The target is a DUF3253 domain-containing protein from Hyphomicrobiales: MTSNQSHDPAALRAAILDLLAQKPEGKSISPTEAARSIAGPDEQQWSRLMKPLRAVAIEMAKAGELQILRKNKPANPSDFRGVYRLALPPNDANGSGAS

The starting binder is a 126-residue nanobody (VHH): EVQLVESGGGLVQPGGSLRLSCAASGRPISILIMAWYRQAPGKGRELVAGIFLGGATKYADSVKGRFTISRDNAKNTLYLQMNSLRPEDTAVYYCVALDSDRLSRNIFNEKNIDYWGQGTLVTVSS

The predicted pose of the binder on its target:
Amino acid sequence: MTSNQSHDPAALRAAILDLLAQKPEGKSISPTEAARSIAGPDEQQWSRLMKPLRAVAIEMAKAGELQILRKNKPANPSDFRGVYRLALPPNDANGSGAS
Amino acid sequence: EVQLVESGGGLVQPGGSLRLSCAASGRPISILIMAWYRQAPGKGRELVAGIFLGGATKYADSVKGRFTISRDNAKNTLYLQMNSLRPEDTAVYYCVALDSDRLSRNIFNEKNIDYWGQGTLVTVSS
Repeated sequence: MTSNQSHDPAALRAAILDLLAQKPEGKSISPTEAARSIAGPDEQQWSRLMKPLRAVAIEMAKAGELQILRKNKPANPSDFRGVYRLALPPNDANGSGAS
Repeated sequence: EVQLVESGGGLVQPGGSLRLSCAASGRPISILIMAWYRQAPGKGRELVAGIFLGGATKYADSVKGRFTISRDNAKNTLYLQMNSLRPEDTAVYYCVALDSDRLSRNIFNEKNIDYWGQGTLVTVSS
């Protein structure tokens, strides 16, 4: 029986954070990138993660751990549809008030 | 709260090797993003190597192929294996950690680092 460890919310959260942390400054990732980083290149395997990843990303965004982006703009994590990307929150040390 | 204590620095000849250790306390390092920074005399601090939650690694171009970051979660210790050392590697080396629930863009900007060790001096004399 194949283990469902890749559906564990904590494991999905860690994978999202690691992928975001490895990206160049300000870059976003797609949920597909995150799914492939966990499950590998086989679409049958990574596509199974898309729904659980969305659920984890929503909870992370509500907690302030990331932003959900639609068309390069922050989206409401409680009310969004369609293609989205994920990014780390803006850096408060260099926040808009600093300039 | 996390405390970080570096050790293993010292004087070494060019081409030599050192292994730095960073003993962490307060939290398991498995839930931290950790890194090594260094500061050469008269220069700013720079990222040397980082290790992420899942074990992926990142290196400054100047150390790729010569330095290896690793960790031992059971000992709660971060390591930096430094090989083929050069005089320009002379610096104070700092162990650092970031809480994974407070990450922001540009996570390796030094102002975003949550925890800093006191540093350990590495001198590579020609």

The site centers on a target helix that carries Arg13, Ala14, Ala15, Leu17, Asp18, Ala21 and Gln22. It extends to the loop at Pro24 to Gly26, to Glu65 and Gln67, and to the stretch from Leu88 to Asn91. The nanobody meets the helix with its CDR2 loop, while its CDR3 loop spans the helix and the neighboring segments.

Residues are numbered sequentially along each chain, without an antibody numbering scheme. Each design is made from, and compared with, the best one so far, called the parent sequence. All structures and binding effects described here are computed predictions, not laboratory measurements.

## Design 1: G54L

G54L, in CDR2, gives a far better predicted binder and becomes the parent sequence. Glycine offers only a backbone hydrogen bond to target Asp18. Leucine keeps that bond and lays its side chain against target Ala14, Ala15 and Asp18. Small alanines leave room on a helix face, and covering them with a nonpolar group probably outweighs the loss of a hydrogen bond between binder Asn112 and target Asn91.

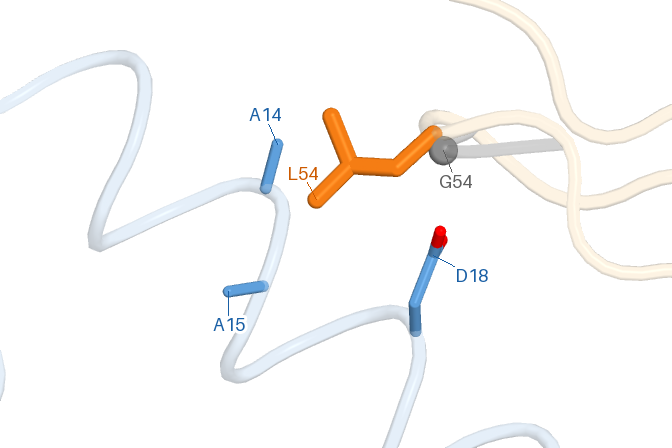
G54L with target Ala14, Ala15 and Asp18, showing the old side chain in gray, the new one in orange and target residues in blue. Each close-up shows one of several predicted models, with close polar atoms joined by dashes; the text follows the consensus of the predictions, so the two can differ.

## Design 2: S104P

The predicted effect of S104P, in CDR3, is strongly negative. Serine rests against target Asn91, whereas proline meets target Leu17 and Glu65 as the nanobody changes position. Binder Ser100 loses its hydrogen bond to target Arg13, and binder Leu103 leaves target Leu17 and Leu88. Proline restricts the backbone, which in this sequence may favor a less useful loop shape.

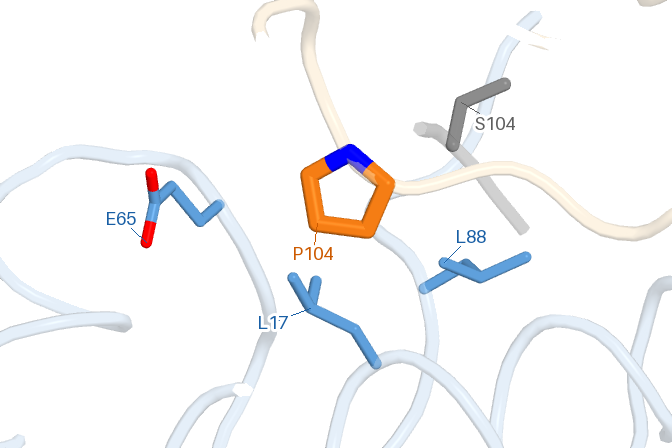
S104P with target Leu17, Glu65 and Leu88, the parent superimposed on the variant.

## Design 3: A56Q and D101S

Together, A56Q in CDR2 and D101S in CDR3 make a better predicted binder, and both are carried forward. Binder Ala56 only grazes target Gln22, but the longer glutamine forms a hydrogen bond with it. Binder residue 101 stays at the fringe of target Arg13 and Glu65 before and after. The new bond is a plausible contributor, though neither substitution is tested alone.

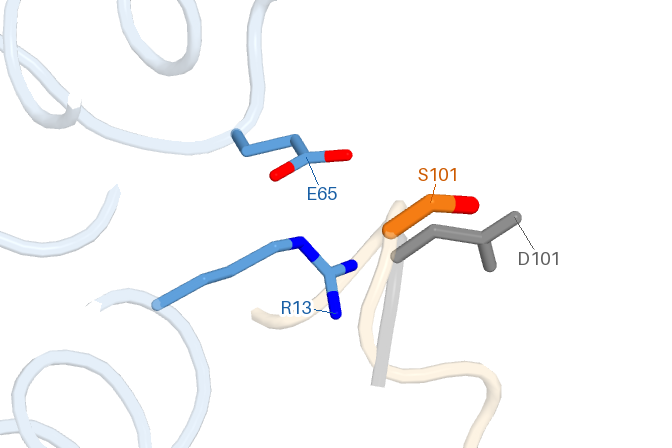
D101S beside target Arg13 and Glu65.

## Design 4: S104G

S104G yields a much poorer predicted binder. In the parent sequence, Ser104 lies against target Asn91 and hydrogen-bonds to it. Glycine instead makes a backbone-to-backbone bond with target Ala21 in a rearranged complex. Other contacts appear, but binder Ser100 loses its bond to target Arg13 and binder Leu103 comes off target Leu88. Glycine may leave the loop too flexible.

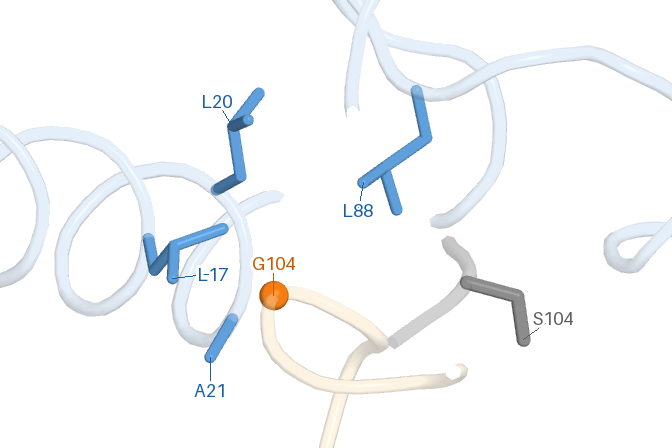
S104G with target Leu17, Leu20, Ala21 and Leu88, the two binders overlaid.

## Design 5: S104P

With S104P made in the current parent sequence, the predicted effect is positive, and the proline is kept. It gives up serine's bond to target Asn91 and only brushes that residue and target Leu88. Binder Arg105 now bonds to the backbone of target Pro89 through its side chain instead of its own backbone.

This time the nanobody stays in place. Only A56Q and D101S separate this sequence from design 2, so one or both apparently let the loop accommodate proline, whose stiffness may then help. The same substitution can have opposite predicted effects in different backgrounds.

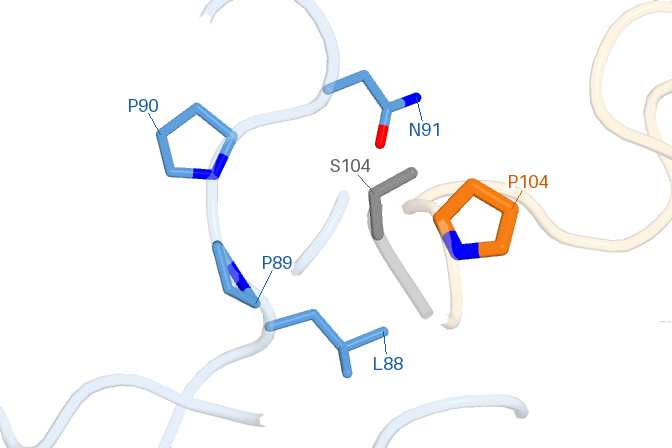
S104P near target Leu88, Pro89, Pro90 and Asn91.

## Design 6: R105H and N106R

Combining R105H and N106R in CDR3 has a large negative predicted effect. The parent's Arg105 lies against target Gly26, Leu88 and Pro90 and hydrogen-bonds to the backbone of target Leu88 and Pro89, while its own backbone bonds to target Asn91. Binder Asn106 bonds to the backbone of target Glu25. The variant cannot be placed reliably on the target, so its contacts are unknown, and this design cannot divide the blame between the two substitutions.

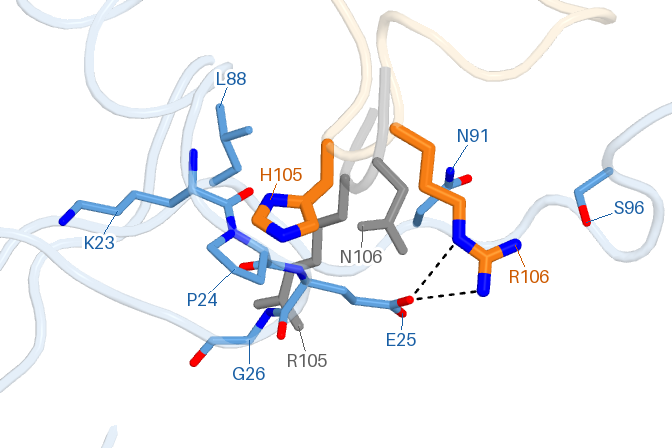
R105H and N106R with target residues including Glu25, Gly26, Leu88 and Asn91.

## Design 7: I107L

I107L, in CDR3, produces a far poorer predicted binder. Isoleucine sits against target Ala21, while leucine makes a backbone-to-backbone bond with it as the nanobody moves. The bond from binder Ser100 to target Arg13 disappears, as does the contact of binder Leu103 with target Leu17 and Leu88. The two side chains are the same size, so isoleucine's branch next to the backbone may be what sets the fit.

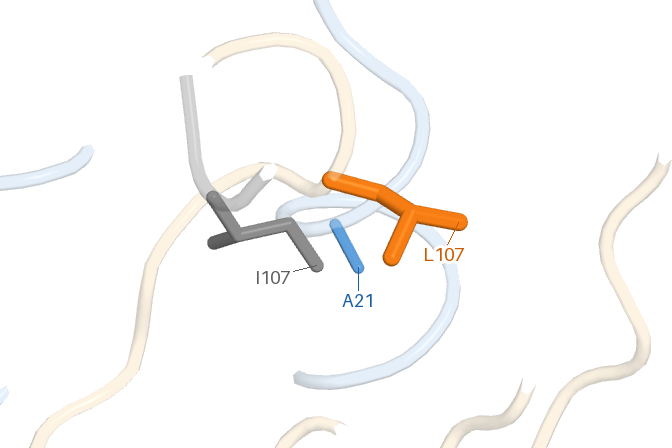
I107L next to target Ala21.

## Design 8: L103R

For L103R, also in CDR3, the predicted effect is strongly negative. Leucine covers target Leu17 and Leu88, whereas arginine reaches toward target Ser96 and Gly97. The binder resettles, and its Ser100 and Arg105 lose their bonds to target Arg13 and Leu88, respectively. A charged group is probably a poor match for a patch formed by two leucines.

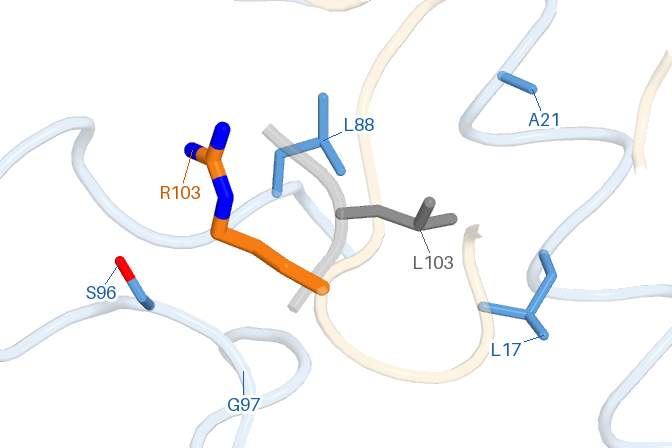
L103R with target Leu17, Ala21, Leu88, Ser96 and Gly97.

## Design 9: R105H

R105H alone gives a poorer predicted binder. Arginine's network along target Leu88 to Asn91 gives way to glancing contacts with target Ala21 and Leu88. The nanobody moves, again costing its Ser100 and Leu103 their usual contacts. Histidine is shorter and has fewer hydrogen-bond donors, so it likely cannot reach and hold the target backbone as arginine does.

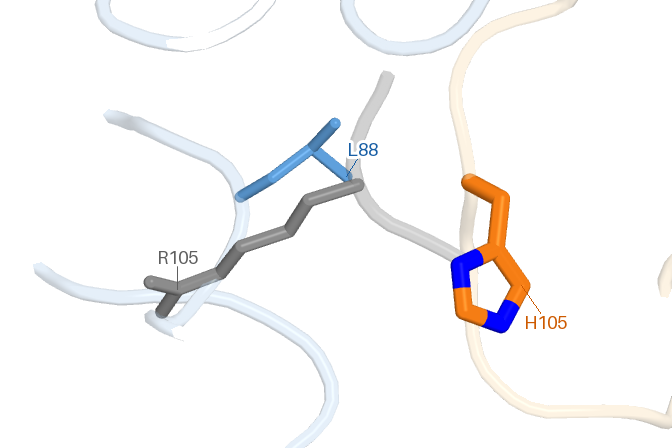
R105H beside target Leu88, with the parent overlaid on the variant.

## Design 10: R102W

The predicted effect of R102W is about neutral, and the parent sequence stays as it is. Neither arginine nor tryptophan makes a consistent target contact from this CDR3 position, which may be why such a large chemical change matters so little.

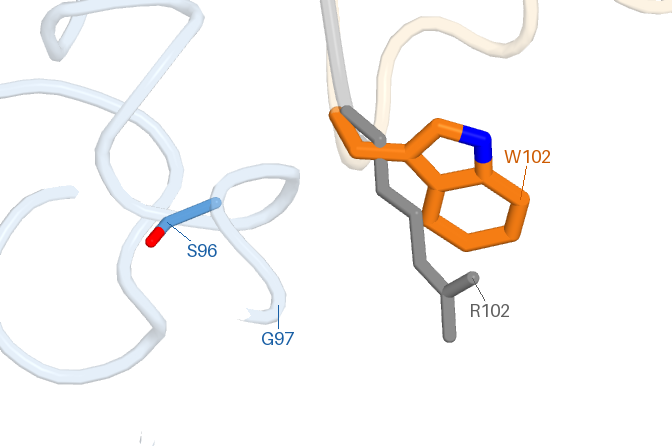
R102W with target Ser96 and Gly97.

## Design 11: N112G

N112G, late in CDR3, makes a poorer predicted binder. Asparagine only skims target Asn91, and glycine has no lasting contact. Even so, the complex rearranges, with binder Ser100 losing its bond to target Arg13 and binder Leu103 leaving target Leu17 and Leu88. Asparagine's own faint contact does not explain this, but it may help support the loop's shape.

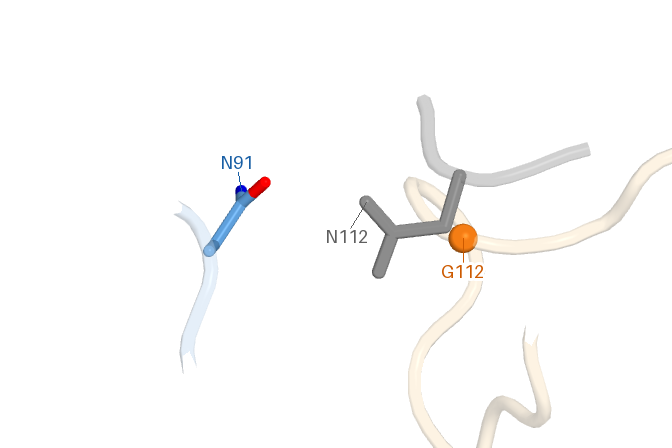
N112G near target Asn91.

## Design 12: L53N and S101K

Pairing L53N in CDR2 with S101K in CDR3 has a strongly negative predicted effect. Binder Leu53 nestles against target Ala14, Leu17 and Asp18. Asparagine stays with the aspartate and adds a hydrogen bond to it, but gives up the two nonpolar partners. Lysine, like serine, remains at the edge of target Arg13 and Glu65, and binder Asn106 loses its bond to target Glu25. Lost hydrophobic contact is a reasonable explanation, though the lysine may also contribute.

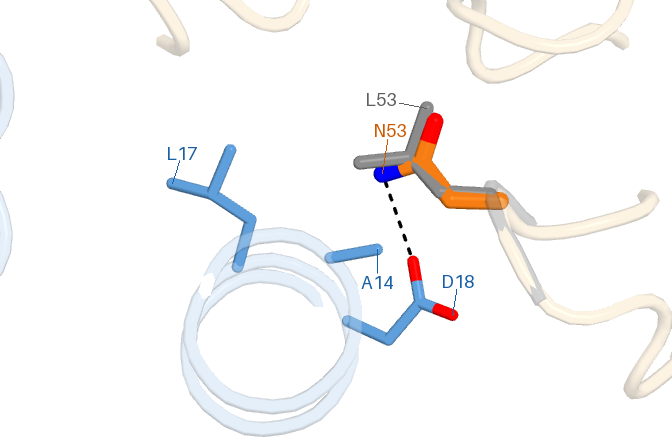
L53N with target Ala14, Leu17 and Asp18.

## Design 13: S100P

S100P, in CDR3, results in a much poorer predicted binder. Serine hydrogen-bonds to target Arg13, while proline, which has no hydroxyl, leans on target Leu17. In the altered arrangement, binder Leu103 leaves target Leu17 and Leu88, and binder Arg105 leaves target Gly26. Both the missing bond and the constrained backbone could matter.

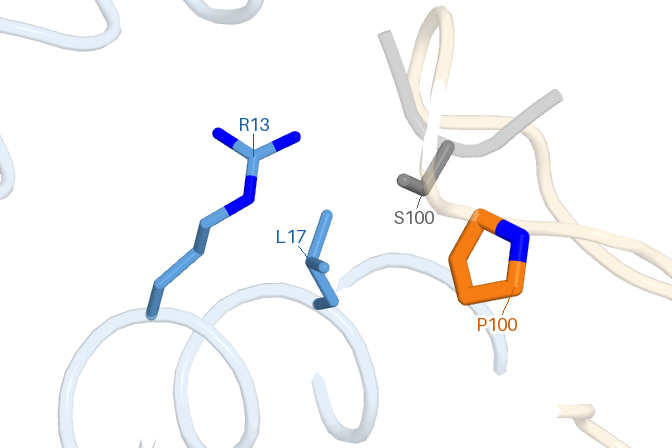
S100P beside target Arg13 and Leu17.

## Design 14: S100E

The predicted effect of S100E is large and negative. Glutamate could in principle form a salt bridge with target Arg13, but it loses serine's hydrogen bond and makes only faint contact with target Arg13 and Leu17. As the nanobody repositions, its Leu103 loses contact with target Leu88, and its Arg105 loses the bond to that residue's backbone. Together with S100P, this suggests the position suits a small polar side chain.

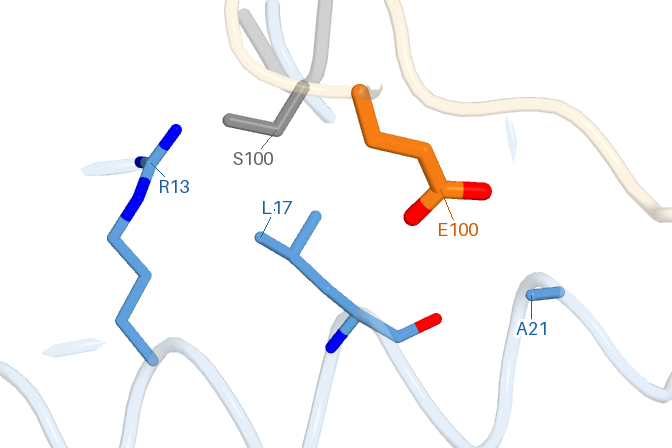
S100E with target Arg13, Leu17 and Ala21.

## Design 15: S101G

S101G leaves predicted binding about the same and is not carried forward. Glycine, like serine, only just reaches target Arg13 and Glu65, so the hydroxyl at this position seems to add little.

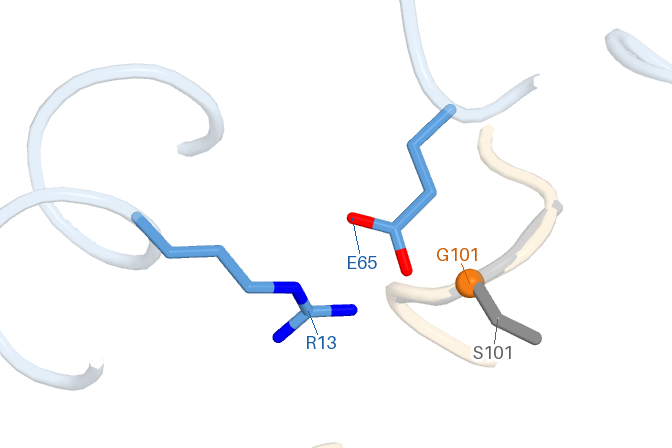
S101G near target Arg13 and Glu65.

## Design 16: L53Y and N112Y

With L53Y in CDR2 and N112Y in CDR3, the nanobody is a far poorer predicted binder. Binder Tyr53 keeps leucine's contacts with target Leu17 and Asp18 but loses target Ala14. Binder Tyr112 grazes target Asn91, as asparagine does, and also target Glu25. The binder moves, breaking its hydrogen bonds to target Arg13 and Glu25. Either ring may be too bulky, and their effects cannot be separated here.

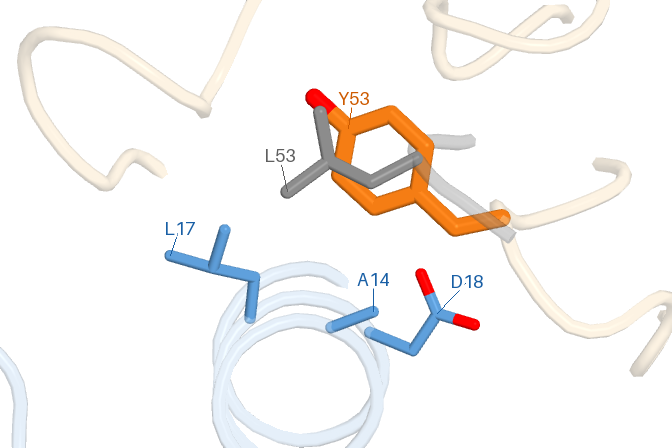
L53Y with target Ala14, Leu17 and Asp18.

## The final sequence

The best overall is design 5, which carries G54L, A56Q, D101S and S104P: EVQLVESGGGLVQPGGSLRLSCAASGRPISILIMAWYRQAPGKGRELVAGIFLLGQTKYADSVKGRFTISRDNAKNTLYLQMNSLRPEDTAVYYCVALDSSRLPRNIFNEKNIDYWGQGTLVTVSS

It is a far better predicted binder than the starting nanobody, and its interface is modelled with confidence.

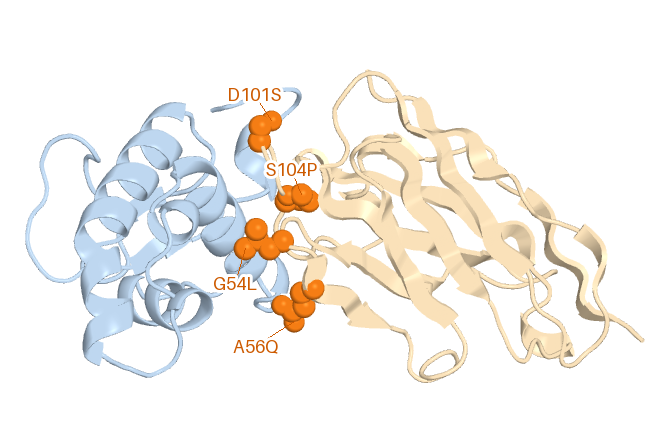
The whole final complex, with the target in pale blue, the binder in pale orange and the side chains that differ from the start as orange spheres.

## What this target wants

In CDR2, the predictions favor nonpolar cover for the target helix. Binder Leu53 and Leu54 together cover target Ala14, Ala15 and Leu17 while their backbones bond to target Asp18. Binder Phe52 lies against target Asp18, Ala21 and Gln22, and binder Gln56 adds a hydrogen bond to that glutamine, although neither one's individual worth is tested.

In CDR3, they favor a small, polar Ser100 for target Arg13, a hydrophobic Leu103 for target Leu17 and Leu88, a long, hydrogen-bonding Arg105 for the backbone of target Leu88 and Pro89, and a branched Ile107 against target Ala21. Binder positions 101 and 102 tolerate the single substitutions tried, while proline at 104 helps only in the background carrying A56Q and D101S.

The predictions argue against glycine at binder positions 104 and 112, a charged residue at 100 or 103, proline at 100, histidine at 105 and even leucine at 107. Replacing binder Leu53 also looks risky, though it is only changed alongside another residue. Above all, they favor keeping CDR3 seated as it is: every design that repositions the nanobody loses the hydrogen bond from its Ser100 to target Arg13 and is a poorer predicted binder, whatever contacts it gains.